Mutating a minibinder against a bacterial HTH domain protein

A lone glutamate sat among the tyrosines, isoleucines and lysines of this binding site, the only acidic residue there. The site belonged to a DNA binding HTH domain-containing protein from Pseudomonadota, and the starting design was an 84-residue minibinder that met it with three helices.

Target sequence: MAWKKKLKSYRGKNDSYSFRNKLKKEKKLNDTFESILNTLTLEEIISLKLELSSCYINNRLYNIPIYYNLIYIVREAVLNYALSATRTKADAARFLGIDESTFKSELKKFNIST

Starting binder: SKEEYIEELKEKLIKLAEEFKEKGKNEVMASKLIAYIYFYIQAAGKYKELVEILAELIQKYEDEKDLEIIEKIIEVIEEIIKLD

In silico complex, binder last:
Amino acid sequence: MAWKKKLKSYRGKNDSYSFRNKLKKEKKLNDTFESILNTLTLEEIISLKLELSSCYINNRLYNIPIYYNLIYIVREAVLNYALSATRTKADAARFLGIDESTFKSELKKFNIST
Amino acid sequence: SKEEYIEELKEKLIKLAEEFKEKGKNEVMASKLIAYIYFYIQAAGKYKELVEILAELIQKYEDEKDLEIIEKIIEVIEEIIKLD
């Protein structure tokens, strides 16, 4: 009979993958920087990154549209995180609050391999 | 460093252009490409005349949503990257 089940904390199928560890290995992240990041809201992080990424090209800085296109970078990051944080596509979809068929469609649109 | 960041953006743009050509054309990939073009041009800031042509093509794409315009955009950004 099943008498005791082993309780696991499980981050999904990519347990060996850690974006945090990847960035630390690349020397883009350290404990101090993580601590500061944790004090910022996501809006603050996005706004700061946009400001820091700017190289002003005369008065044409605003000619290349970002408003409607930025969301696809954010969505790709969210999709990848959900895959790394869960065991299955069904769990990833549930984690994101969307149905599984929508989640699979998004993965295909973004060319994300599983 | 800023130089490493710019190189990473170049590599990502080249990969996205290849994916767009190879995996078929869709608006999601077009939008990702345009967003990364924004970050690259903001960081690198070179070749003003080519950047102006690029901006006009991107605006035309946004107005018309014709994915064939993305082919021209790719040609211009690949030229800018080669000159870099």
């Amino acid at each position: 009979m099943a008498w005791k089940k082993k309780l696991k904390s499980y981050r999904g199928k990519n347990d060996s993958y850690s974006f945090r560890n990847k960035l630390k290995k690349e020397k883009k992240l350290n404990d101090t920087f993580e601590s500061i990041l944790n004090t910022l809201t996501l809006e603050e992080i996005i706004s700061l990154k946009l400001e820091l990424s700017s190289c002003y090209i005369n008065n044409r800085l605003y000619n290349i549209p970002i408003y409607y296109n930025l969301i696809y970078i954010v969505r790709e990051a969210v999709l990848n995180y959900a895959l790394s944080a869960t065991r299955t596509k069904a769990d990833a979809a549930r984690f994101l609050g969307i149905d599984e068929s929508t989640f699979k469609s998004e993965l295909k649109k973004f060319n994300i391999s599983t | 460093s800023k130089e490493e960041y710019i190189e990473e953006l170049k590599e990502k743009l080249i990969k996205l252009a290849e994916e767009f050509k190879e995996k078929g054309k869709n608006e999601v990939m077009a939008s990702k490409l345009i967003a990364y073009i924004y970050f690259y041009i903001q960081a690198a800031g070179k070749y003003k005349e080519l950047v102006e042509i690029l901006a006009e093509l991107i605006q035309k794409y946004e107005d018309e949503k014709d994915l064939e315009i993305i082919e021209k955009i790719i040609e211009v950004i690949e030229e800018i990257i080669k000159l870099d």

Every structure and effect described here came from computation, and none was confirmed by experiment. Each candidate was made from the best design at that point, called the reference, and compared with it. All mutations were in the binder.

1. Introduced into this binder, F39→M was a predicted setback for binding. On helix 2, F39 had nestled among target residues L50, S53, L70 and I73, whereas methionine only grazed S53 and I73. A thin, flexible chain probably could not fill this mostly hydrophobic hollow as a broad ring did. The starting design remained the reference.

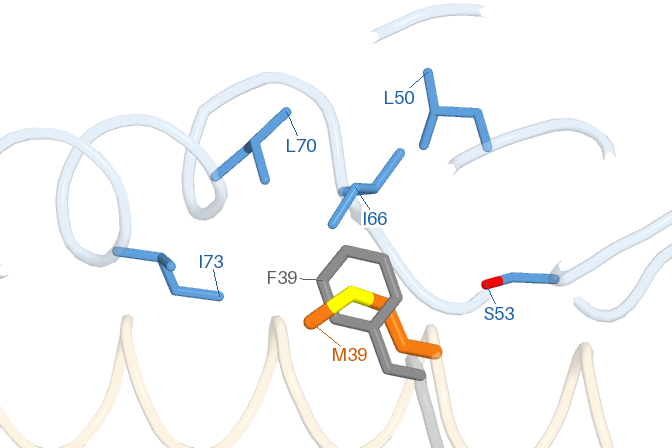
F39→M beside target L50, S53, I66, L70 and I73, with the old side chain gray, the new one orange and the target's residues blue. Dashes in these pictures mark polar contacts in a single prediction; the description keeps to bonds found in a majority of the models.

2. Next came K23→F, with predicted affinity roughly maintained. Lysine and phenylalanine both rested against target N111 from this loop position, while binder K32 lost its contact with target Y72. The ring found no new hydrophobic partner, which may be why it added nothing. The mutation was not kept.

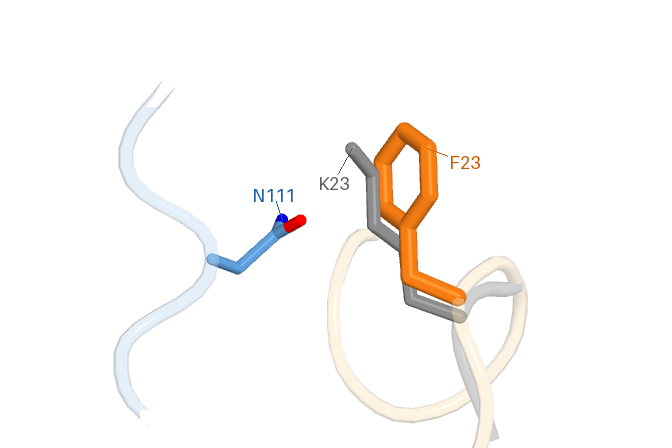
K23→F next to target N111.

3. For I58→Y, the computed result was a loss of binding relative to the reference. The helix 3 isoleucine had covered I64 and P65 in a target loop. Tyrosine kept P65 and hydrogen bonded to target N69, but let go of I64. Binder E62 also lost its hydrogen bond to N69, and binder I41 its contact with I64. A new hydrogen bond from binder Q42 to target S54 apparently did not make up for this, and I58 stayed.

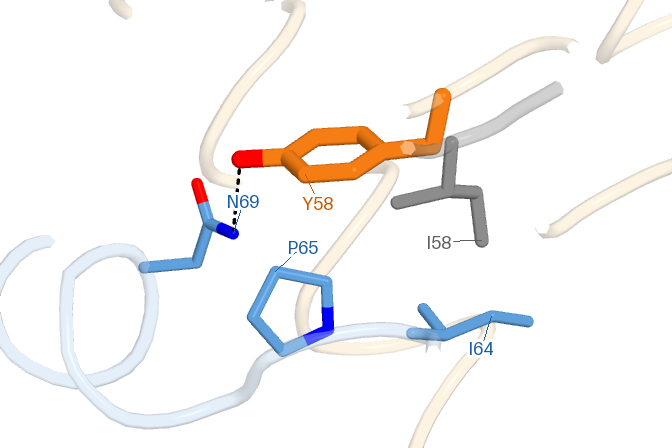
I58→Y with target I64, P65 and N69.

4. The K32→N candidate was predicted to bind more strongly than the reference. Lysine had lain against target Y72, E76 and F110, forming a salt bridge with E76, the site's lone glutamate. Asparagine kept Y72 and hydrogen bonded to E76, while K12 on binder helix 1 took over the salt bridge. The shorter, neutral side chain plausibly let the glutamate pair with a better placed lysine. This candidate became the reference.

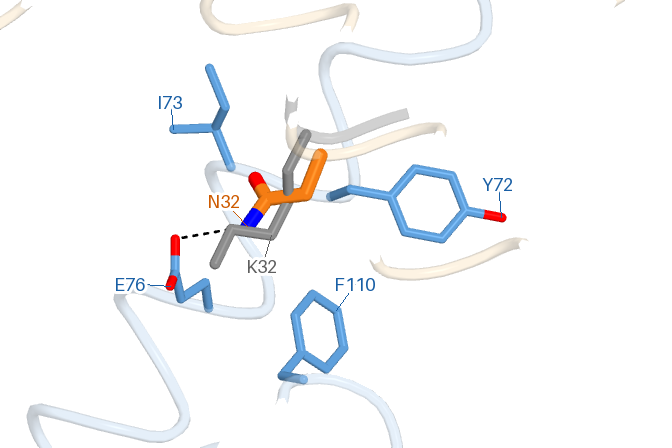
K32→N among target Y72, I73, E76 and F110.

5. In this binder, S31→N boosted modelled binding. On helix 2, serine had hydrogen bonded to target N69 while touching target Y72. Asparagine stayed against Y72 and moved its hydrogen bond there. The longer amide may have suited the distance to the tyrosine, and N69 still had binder E62 as a partner. N31 was carried forward alongside N32.

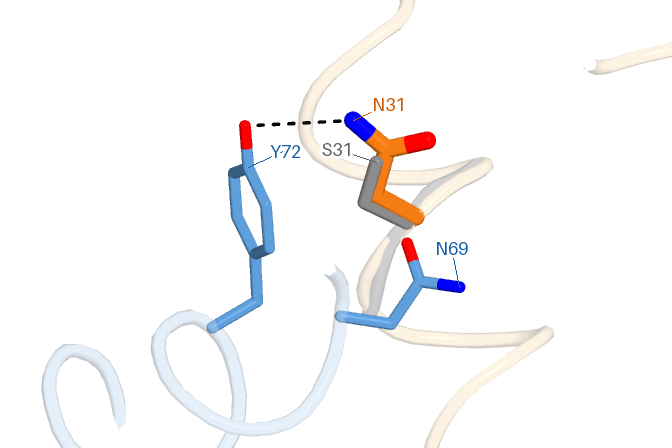
S31→N with target N69 and Y72.

6. Placed in helix 2, A43→L was a large setback for predicted binding. Alanine had only brushed target S53, and leucine reached target Y56. Binder N31 gained a backbone hydrogen bond with target N69, and binder I37 lost target I64. These contacts did not explain so large a drop, though crowding was one possibility. A43 was retained.

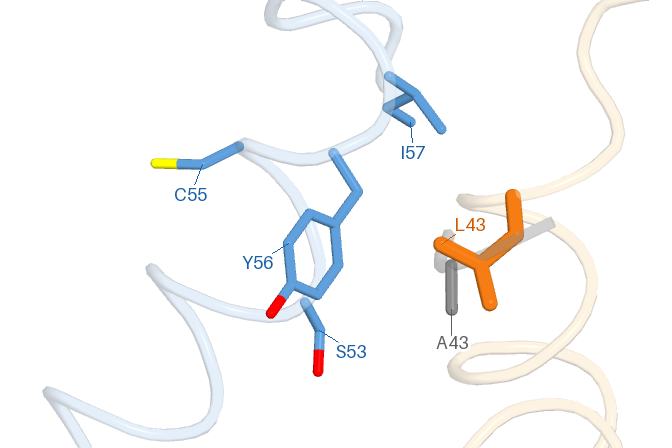
A43→L near target S53, C55, Y56 and I57.

7. With A55→K, computed affinity worsened sharply. The helix 3 alanine had sat just within reach of target N63 and I64. Lysine found no lasting partner, and the binder shifted, separating its I37 from target I64 and its I41 and V51 from target Y62. A long, charged side chain probably could not be accommodated so close to this loop, and it was discarded.

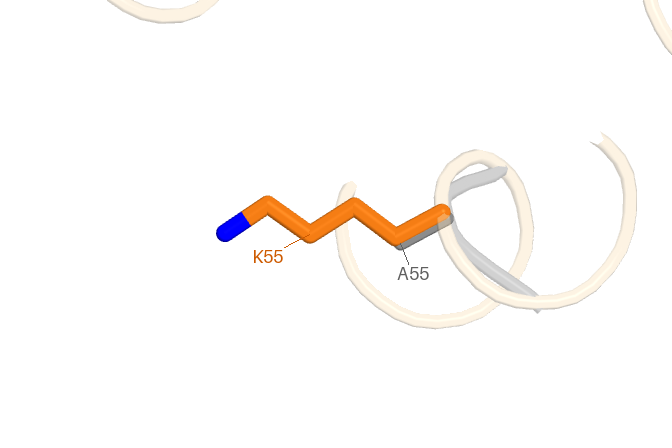
A55→K, with the old binder superimposed on the new pose and no target residue near enough to draw.

8. For Y38→F, predicted binding came out about level with the reference. Both rings reached from helix 2 to target I64 and I66, suggesting that the hydroxyl mattered little. Binder I37 and I41 lost contact with I64 at no evident cost, a reminder that a contact can vanish without changing the outcome. The reference kept Y38.

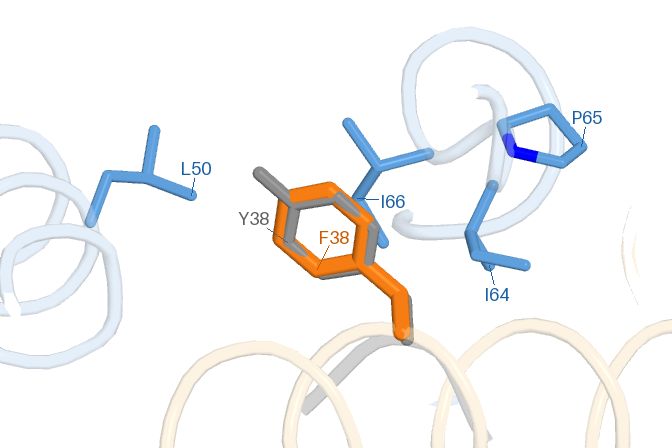
Y38→F beside target L50, I64, P65 and I66.

9. The I41→F candidate was expected to bind far more weakly than the reference. Isoleucine on helix 2 had fitted against target Y62 and I64, but with phenylalanine the binder could not be placed reliably, leaving no new contacts to interpret. The rigid ring may have been too bulky for the space beside the loop. I41 stayed.

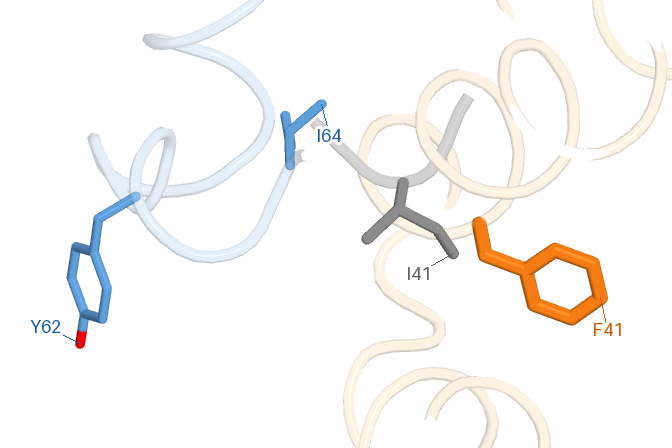
I41→F with target Y62 and I64.

10. On helix 1, K12→H greatly reduced predicted binding. The salt bridge to target E76 gave way to a glancing contact. Histidine is shorter than lysine and mostly uncharged at neutral pH, so it probably lacked both the reach and the charge for that pairing. Binder M29, I37 and F39 also lost target F110, I64 and I66, respectively. The lysine was kept.

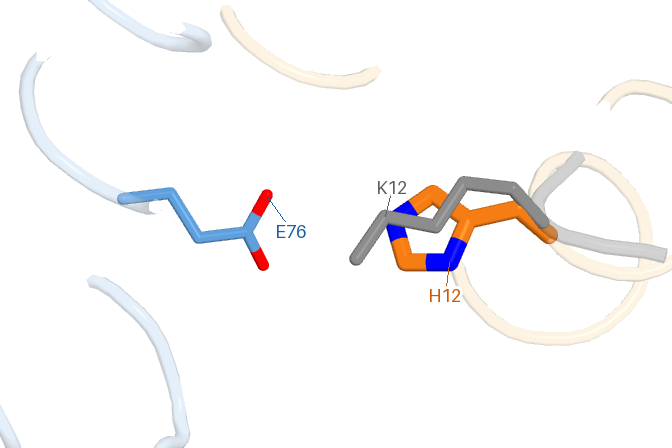
K12→H next to target E76.

11. Introduced further along helix 1, E19→R was a roughly neutral change for modelled binding. Glutamate had made only faint contact with target N111. Arginine formed a salt bridge with target E76, while binder K23 came away from N111. Since binder K12 already paired with E76, another positive partner perhaps had little to offer. The reference was unchanged.

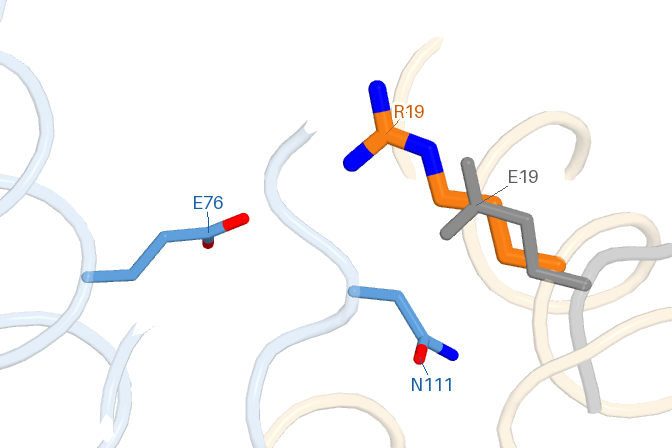
E19→R with target E76 and N111.

12. Next was V28→D, and predicted affinity fell steeply. The helix 2 valine had been tucked among target Y72, K109 and F110, and the aspartate candidate yielded no trustworthy arrangement of the complex. Stripping water from a carboxylate to seat it between aromatic rings is costly, which likely outweighed any attraction to K109. V28 remained.

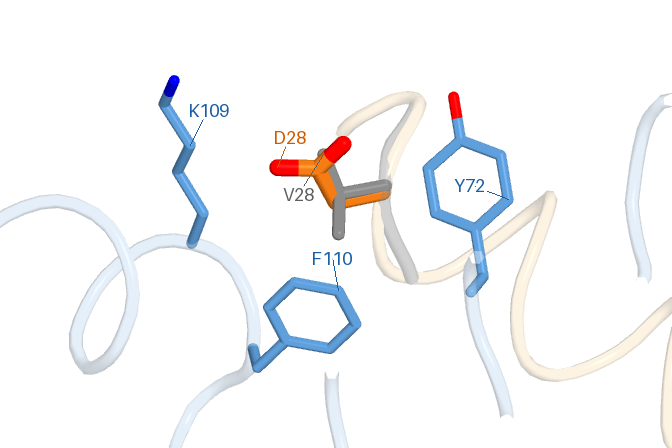
V28→D overlaid on the earlier design's pose, with target Y72, K109 and F110.

13. For Y36→T, the prediction was weaker binding than the reference. Tyrosine had leaned from helix 2 onto target I73, which threonine scarcely reached. Binder N32, I37 and F39 also lost target Y72, I64 and I66, respectively. The smaller side chain seemed to loosen packing along the helix, and it was not adopted.

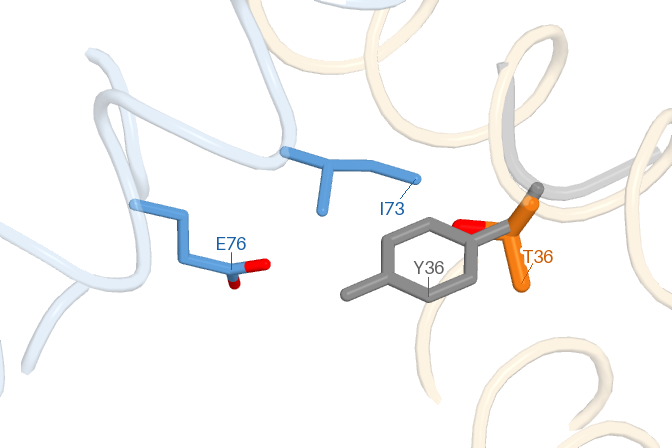
Y36→T near target I73 and E76.

14. The A35→L candidate was predicted to bind much less well than the reference. Alanine had sat directly against target N69 and I73, in the middle of the contact face of helix 2. With leucine, the binder's position on the target became uncertain. There was probably room for little more than a methyl group between the helices, so A35 stayed.

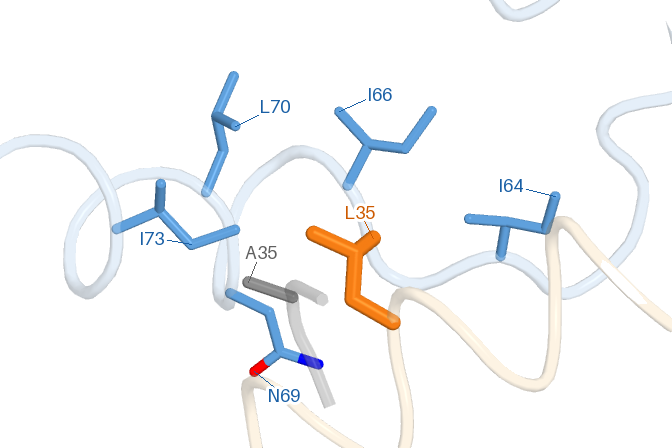
A35→L among target I64, I66, N69, L70 and I73.

15. In this binder, N32→L strengthened computed binding. Asparagine had touched target Y72 and hydrogen bonded to target E76. Leucine gave up that bond but lay against Y72, I73 and E76 of the target. With binder K12 supplying the countercharge, position 32 was apparently better spent on hydrophobic packing, and leucine's preference for helices may also have helped. The new reference carried N31 and L32.

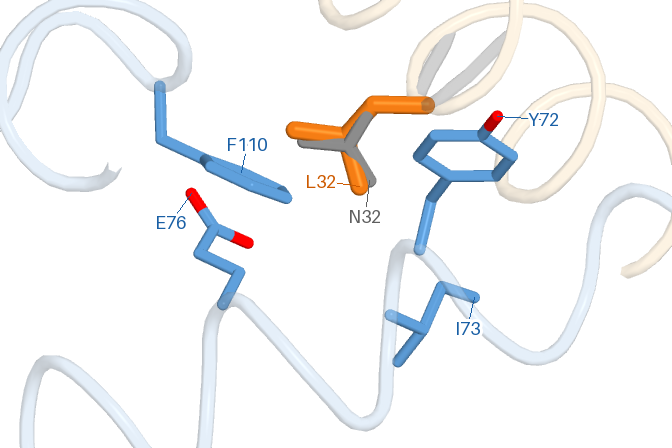
N32→L with target Y72, I73, E76 and F110.

16. Made in that reference, I41→M set predicted binding back. Isoleucine had contacted target Y62, whereas methionine contacted target I64, and binder Q42 gained a hydrogen bond between its backbone and that of target C55. Taken with the phenylalanine result, this suggested that the compact, branched shape of isoleucine mattered as well as its hydrophobicity. I41 was kept.

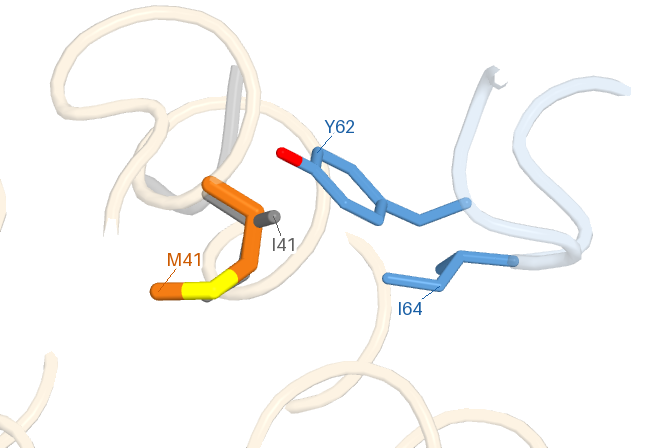
I41→M beside target Y62 and I64.

17. With K2→L, modelled affinity held about steady. Either side chain, at the start of helix 1, rested on target Y56. The hydrocarbon stretch of a lysine can lie on a ring much as a leucine does, which could account for the tie. The mutation was not carried forward.

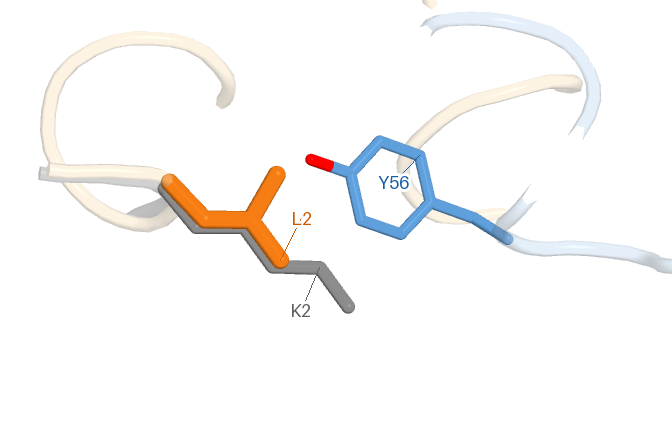
K2→L next to target Y56.

18. For Y38→S, the computed result was a large loss of binding relative to the reference. Serine kept target I66 and hydrogen bonded to the backbone of target P65, but no longer covered target I64. Binder A55 also lost target N63. Since phenylalanine had been tolerated here, the missing ring was the likely cause. Y38 remained.

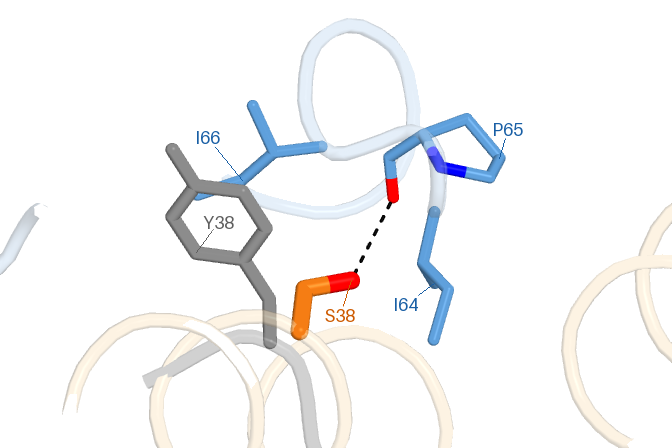
Y38→S with target I64, P65 and I66.

19. The L32→K candidate, which restored the starting residue, was expected to bind far more weakly than the reference. Lysine regained its salt bridge with target E76 but gave up leucine's contacts with target Y72 and I73, and binder K12 lost its own bridge to E76. This fitted the idea that a lysine at 32 competed with K12 while covering the hydrophobic surface less well. L32 stayed.

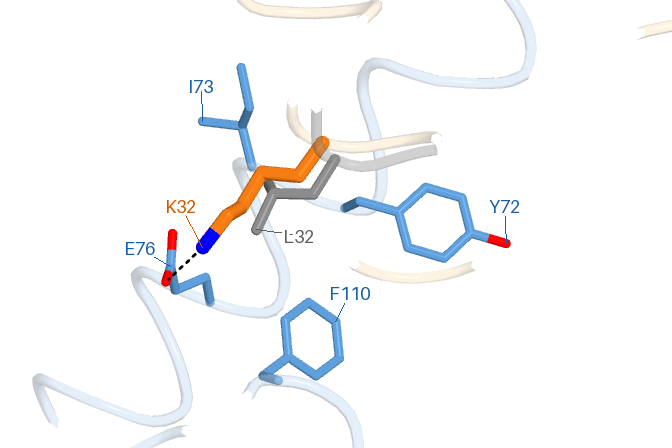
L32→K among target Y72, I73, E76 and F110.

The best design overall was candidate 15, which differed from the start by S31→N + K32→L. It was predicted to bind far better than the starting design, and its interface was modelled with confidence.

Final binder: SKEEYIEELKEKLIKLAEEFKEKGKNEVMANLLIAYIYFYIQAAGKYKELVEILAELIQKYEDEKDLEIIEKIIEVIEEIIKLD

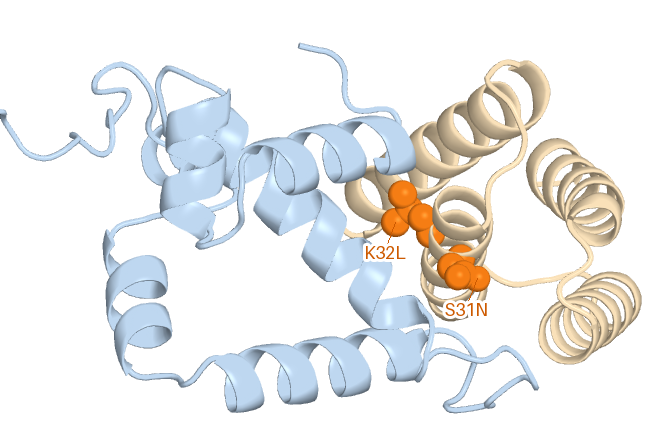
The whole final complex, with the target pale blue, the binder pale orange and the side chains that differ from the start as orange spheres.

Against this target, the predictions favored a closely fitted, mostly hydrophobic face on binder helix 2. That meant aromatic rings at 36 and 39 against target I73 and the hollow beside it, a ring at 38 over target I64 and I66, and valine at 28 between target Y72 and F110. Isoleucines at binder positions 41 and 58 suited the target loop from Y62 to P65. Around target Y72 and E76, the favored arrangement was a hydrogen-bonding asparagine at 31, a leucine at 32 for packing, and a lysine at 12 to pair with the glutamate.

The predictions disfavored enlarging the binder's alanines at 35, 43 and 55, trading its interface rings for smaller side chains, putting charge at 28 or 32, and removing it from 12. The mutations tried at binder positions 2, 19 and 23 made little difference. Where a new hydrogen bond or salt bridge came at the expense of central hydrophobic packing, predicted binding was better with the packing left intact.